The target is the BTB domain of Modifier of mdg4 from Drosophila melanogaster.

Target sequence: VDVSLAAEGQIVKAHRLVLSVCSPFFRKMFTQMPSNTHAIVFLNNVSHSALKDLIQFMYCGEVNVKQ

Starting binder: SEVQVSAIDLIYAAIEAGVNKVERLLAQVPDDQKVEGGLSKGEVRKLRREKTERHNAAAERVEASGLKQKPVDSLIFSIATDFAAIIRLILNRN

All structures and effects on binding described here are computed, not measured.

## Candidate 1: L91R

Leu91, in the binder's third helix, has no steady contact with the target. With L91R, predicted affinity rises, and this candidate becomes the baseline. Arg91 hydrogen-bonds to the backbone of target Cys60, so the gain likely comes from a long, polar side chain reaching a partner that leucine cannot use.

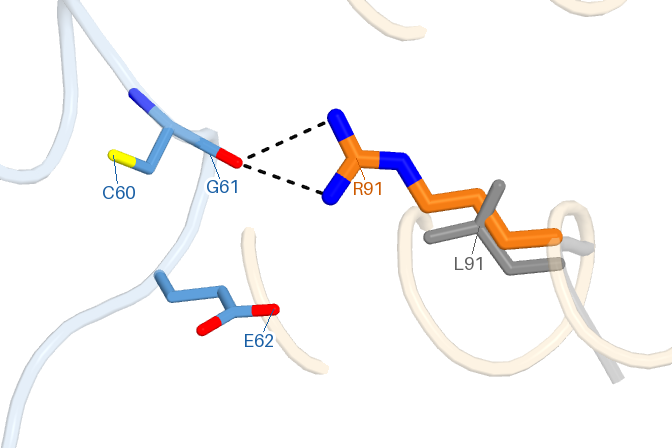
L91R beside target Cys60, Gly61 and Glu62, with the old side chain gray, the new one orange and target residues blue. Only one of the repeated predictions is pictured each time, with dashes for its possible hydrogen bonds; the text counts only contacts that most of the models share.

## Candidate 2: F83W and I87N

Binder Phe83 and Ile87, a turn apart on the third helix, both rest against target Phe57. Together, F83W and I87N outperform the baseline in silico and are carried forward. Trp83 stays on Phe57, while Asn87 instead hydrogen-bonds to the backbone of target Gly61. The broader ring or the new bond could be responsible; this candidate alone cannot separate them.

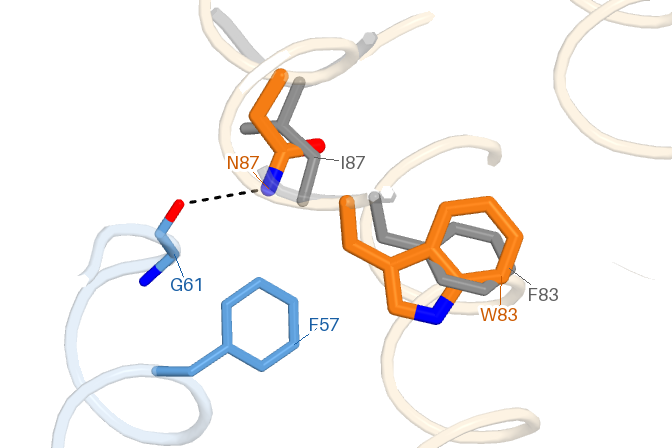
F83W and I87N with target Phe57 and Gly61.

## Candidate 3: D9L

D9L replaces an aspartate in the binder's first helix that lies against target Phe25. Predicted binding is far weaker, and the baseline stands. The variant cannot be placed reliably on the target, so its contacts are unknown. Leucine would seem to suit an aromatic neighbor, and the old contact does not explain the loss.

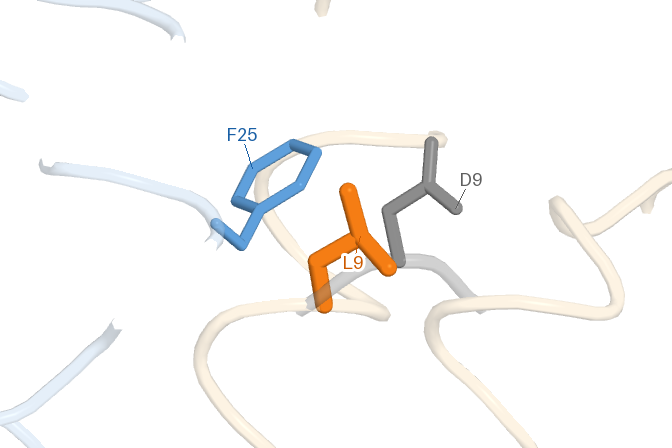
D9L, overlaid on the baseline's pose, beside target Phe25.

## Candidate 4: N87S

N87S shortens the binder side chain that hydrogen-bonds to the backbone of target Gly61. Predicted affinity is about the same, and Asn87 stays. Ser87 has no persistent target contact, which suggests that the bond to Gly61 contributes little.

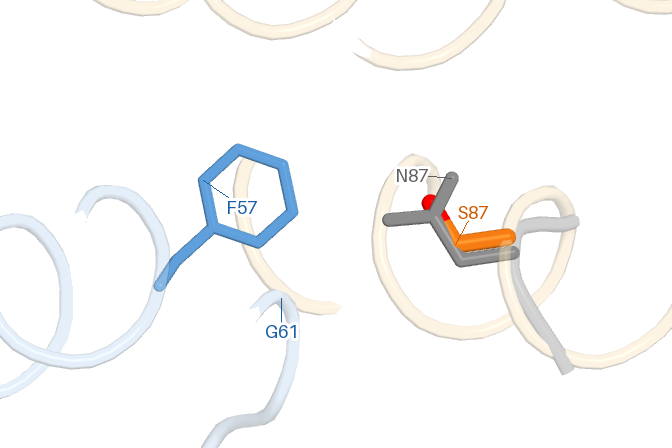
N87S near target Phe57 and Gly61.

## Candidate 5: A14W and A80M

Binder Ala14, in the first helix, touches target Leu54, while binder Ala80, in the third, touches target Phe57 and Val63. Combining A14W and A80M is computed to be highly unfavorable, and neither is kept. Trp14 meets target Leu54, Phe57 and Met58, and Met80 meets target Asp53, Leu54 and Val63, but binder Val5, Leu10 and Ala17 lose contacts. The added bulk probably disturbs a close fit, though neither substitution can be blamed individually.

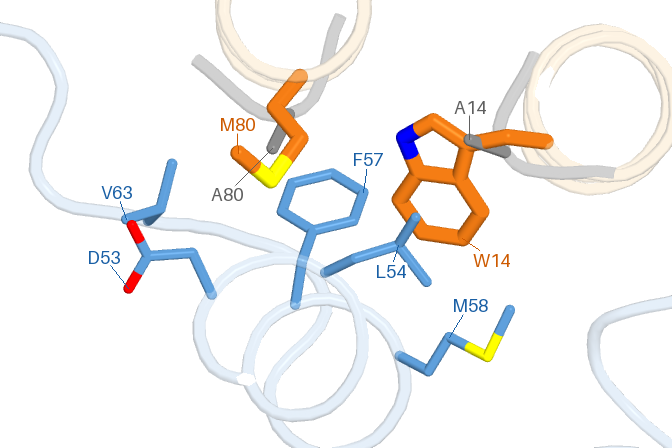
A14W and A80M among target Asp53, Leu54, Phe57, Met58 and Val63.

## Candidate 6: E2A

Glu2, on the binder's N-terminal strand, lies across target Ile40 and Phe42. E2A leaves predicted binding essentially unchanged and is not adopted. Ala2 still touches Phe42, so neither the charge nor the side chain's reach to Ile40 appears important.

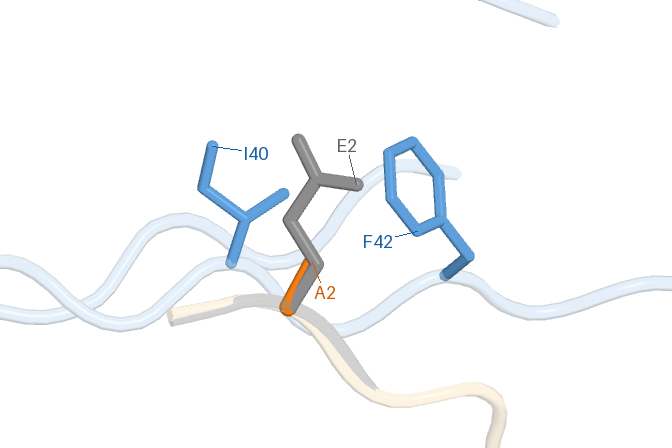
E2A with target Ile40 and Phe42.

## Candidate 7: V5K

Binder Val5 nestles among target Phe25, Met29, Val41 and Leu43, and its backbone pairs with that of target Phe42. Predicted affinity falls sharply with V5K, so valine remains. Lys5 keeps the pairing and most neighbors but loses Leu43, and binder Ser1, Val3 and Gln4 also lose contacts. Placing a charge in this hydrophobic patch is probably costly and may unsettle the strand.

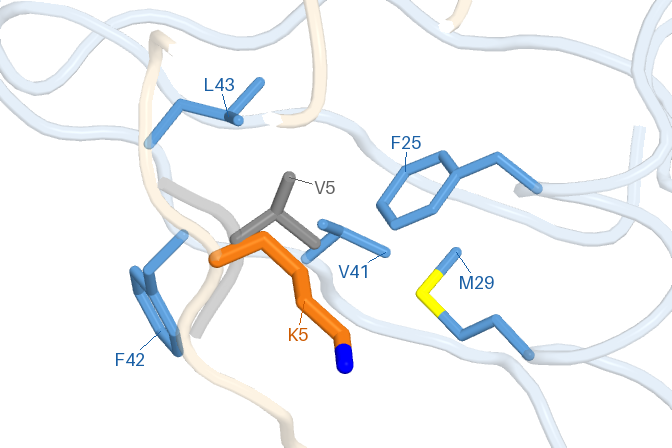
V5K among target Phe25, Met29, Val41, Phe42 and Leu43.

## Candidate 8: N87I

N87I restores the binder's original isoleucine in place of the asparagine bonded to target Gly61. Predicted binding is stronger, making this the new baseline. Ile87 returns to target Phe57, and this nonpolar contact seems worth more than anything asparagine or serine offers. The design now differs from candidate 1 only by F83W, so the tryptophan accounts for its advantage over that design.

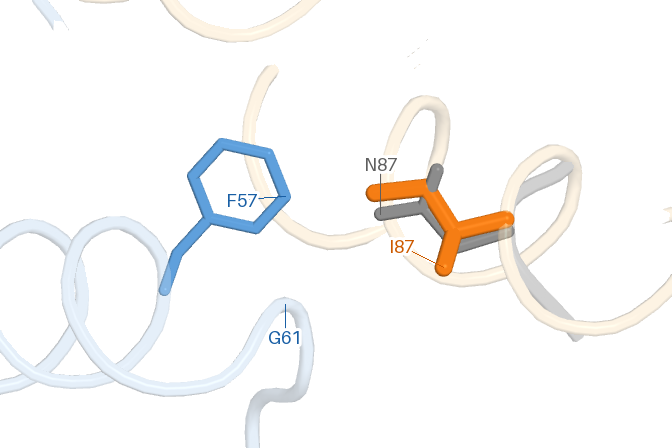
N87I with target Phe57 and Gly61.

## Candidate 9: F77W

Phe77, in the binder's third helix, leans on target Val63 and Lys66. F77W is computed to be roughly neutral, and the baseline holds. Trp77 retains those neighbors and adds target Asp53, while binder Ala80 loses touch with Val63. The larger ring apparently brings no net benefit.

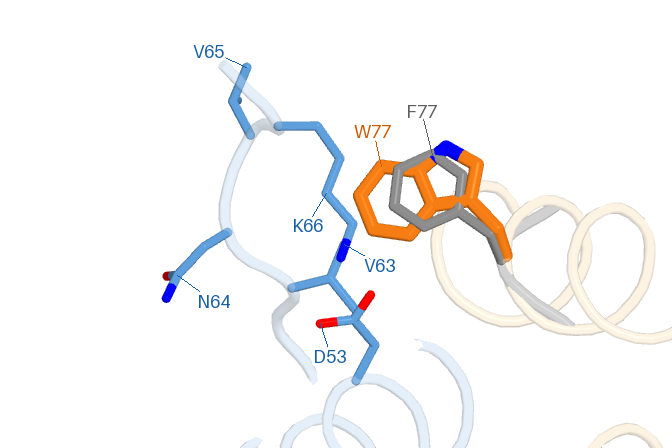
F77W near target Asp53, Val63 and Lys66.

## Candidate 10: E2A and K21A

This candidate combines E2A, at the binder position touching target Ile40 and Phe42, with K21A in the first helix. Binder Lys21 runs along target Phe57 and Met58 and hydrogen-bonds to the latter's backbone. Predicted affinity hardly moves, and neither substitution is retained. Ala2 keeps Phe42, while Ala21 makes no lasting contact, suggesting that the lysine's interactions are dispensable.

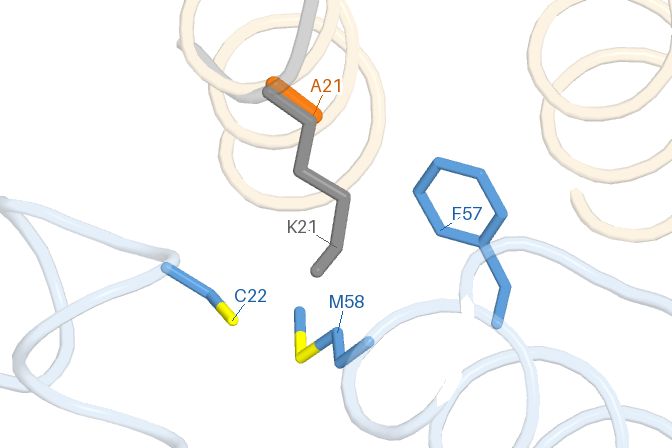
K21A near target Cys22, Phe57 and Met58.

## Candidate 11: K21F and W83I

K21F replaces the binder lysine on target Phe57 and Met58, and W83I replaces the tryptophan on Phe57. The pair performs about as well as the baseline in silico and is set aside. Phe21 shifts to target Cys60 and Gly61, Ile83 holds Phe57, and binder Ala13, Ala17 and Ile87 gain contacts. Either isoleucine serves adequately at position 83, or the substitutions offset each other.

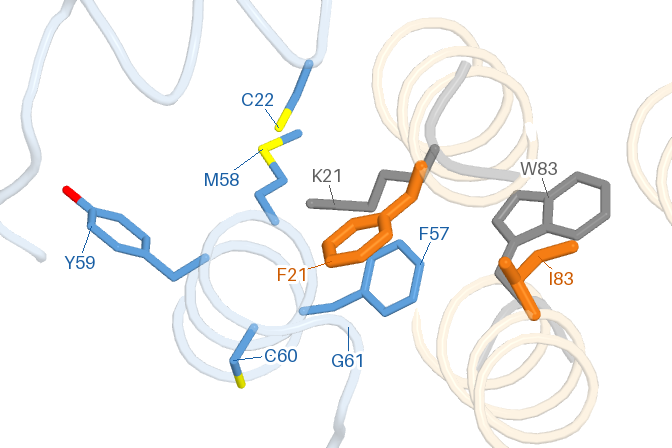
K21F and W83I with target Phe57, Met58, Cys60 and Gly61.

## Candidate 12: D9I

D9I puts a beta-branched hydrophobic residue where binder Asp9 meets target Phe25. It underperforms by a wide margin in silico and is dropped. As with leucine, no dependable bound arrangement emerges. The shared result suggests that aspartate's charge or polarity matters, although the contacts do not show why.

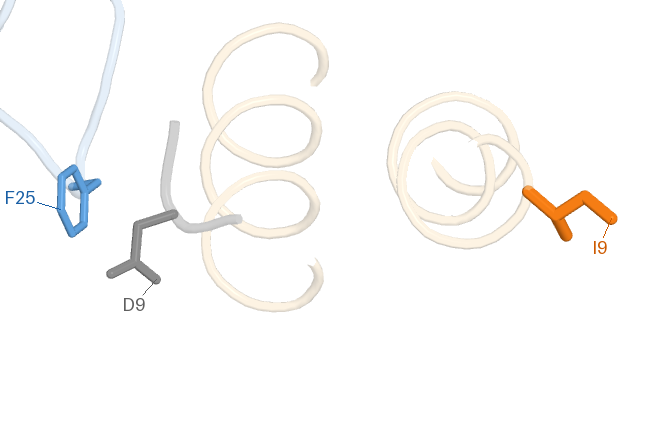
D9I, superimposed on the baseline's pose, beside target Phe25.

## Candidate 13: L10I

Leu10, in the binder's first helix, sits among target Phe26, Leu43, Val46 and Leu54. L10I makes little difference to predicted binding, and leucine stays. Ile10 keeps only Leu43, while binder Ala17 picks up target Met58. Hydrophobic character may matter more here than exact shape.

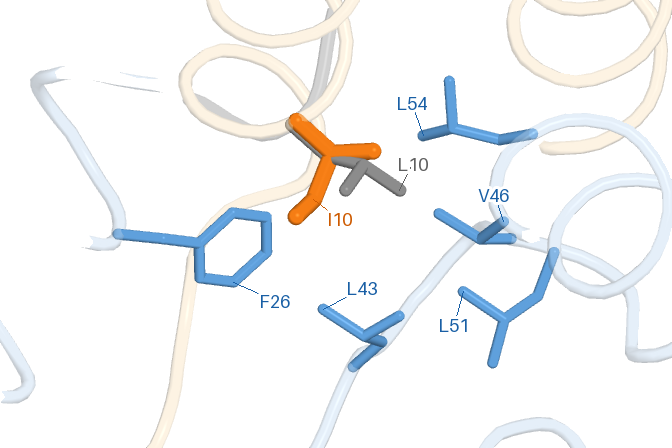
L10I among target Phe26, Leu43, Val46, Leu51 and Leu54.

## Candidate 14: T81V

Thr81, in the binder's third helix, touches target Val63. Predicted affinity stays about level with T81V, which is not taken up. Valine is similar in shape and makes the same contact, so the threonine hydroxyl seems unimportant.

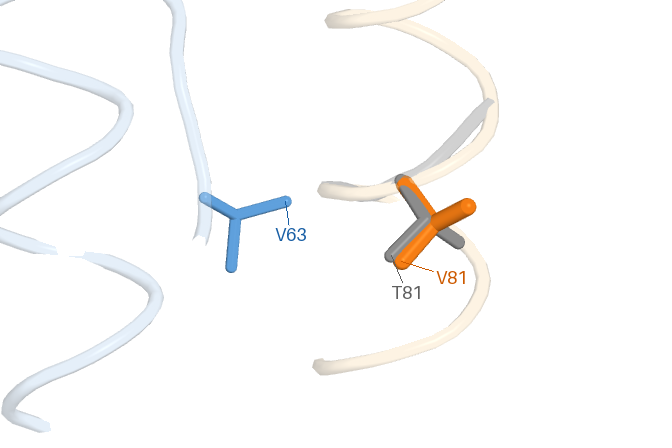
T81V beside target Val63.

## Candidate 15: F77V

F77V removes the binder ring that rests on target Val63 and Lys66. The computed effect is negligible, leaving the baseline in place. Val77 touches target Ala50 instead, and binder Thr81 loses Val63. An aromatic side chain appears unnecessary here.

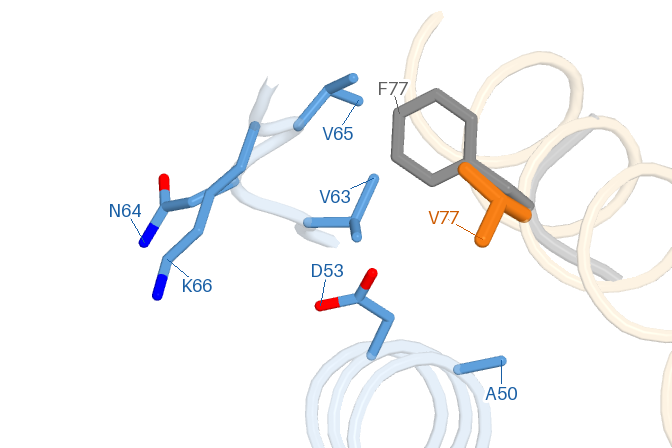
F77V near target Ala50, Val63 and Lys66.

## Candidate 16: F77M

F77M exchanges the same ring on target Val63 and Lys66 for a flexible chain. Again predicted binding is comparable, and Phe77 is retained. Met77 contacts target Asp53, while binder Ile76, Ala80 and Thr81 lose contacts and binder Val5 regains target Met29. Given the tryptophan and valine results, this position seems to accept nonpolar residues of varied size.

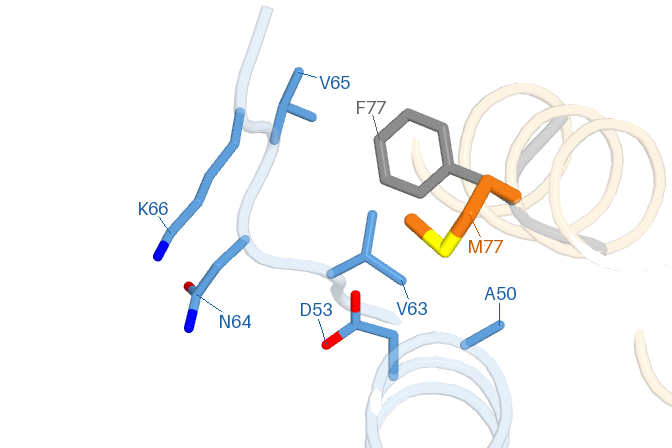
F77M near target Asp53, Val63 and Lys66.

## The final design

Candidate 8 is the best overall. It differs from the start by F83W and L91R, its predicted binding is far stronger, and its interface is modelled with confidence.

Final sequence: SEVQVSAIDLIYAAIEAGVNKVERLLAQVPDDQKVEGGLSKGEVRKLRREKTERHNAAAERVEASGLKQKPVDSLIFSIATDWAAIIRLIRNRN

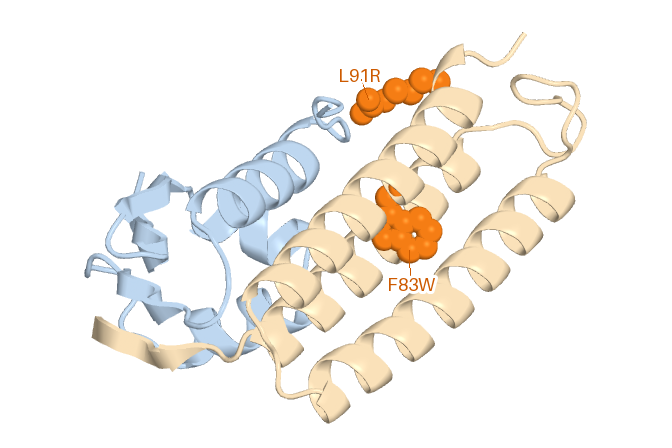
The final complex, with the target pale blue, the binder pale orange and side chains that differ from the start as orange spheres.

## What this target wants

The predictions favor a binder whose N-terminal strand pairs with the backbone of target His38, Ile40 and Phe42, while its first and third helices cover the neighboring hydrophobic surface. Binder Val5 and Leu10 supply nonpolar side chains around target Leu43, with isoleucine tolerated at position 10. Binder Gln69 and Asp73 hydrogen-bond to target Glu8 and Ser47, respectively, though their importance is untested.

The predicted gains lie toward the end of the binder's third helix. Against target Phe57, tryptophan is preferred to phenylalanine at position 83, and isoleucine to a small polar residue at 87. Arginine is favored at 91, where in the final model it reaches the backbone of target Cys60 and forms a salt bridge with target Glu62.

The predictions argue against lysine at binder position 5, hydrophobic replacements for Asp9, and enlarging Ala14 and Ala80 together. Binder positions 2, 21, 77 and 81 tolerate the substitutions tried, but show no computed gain from them.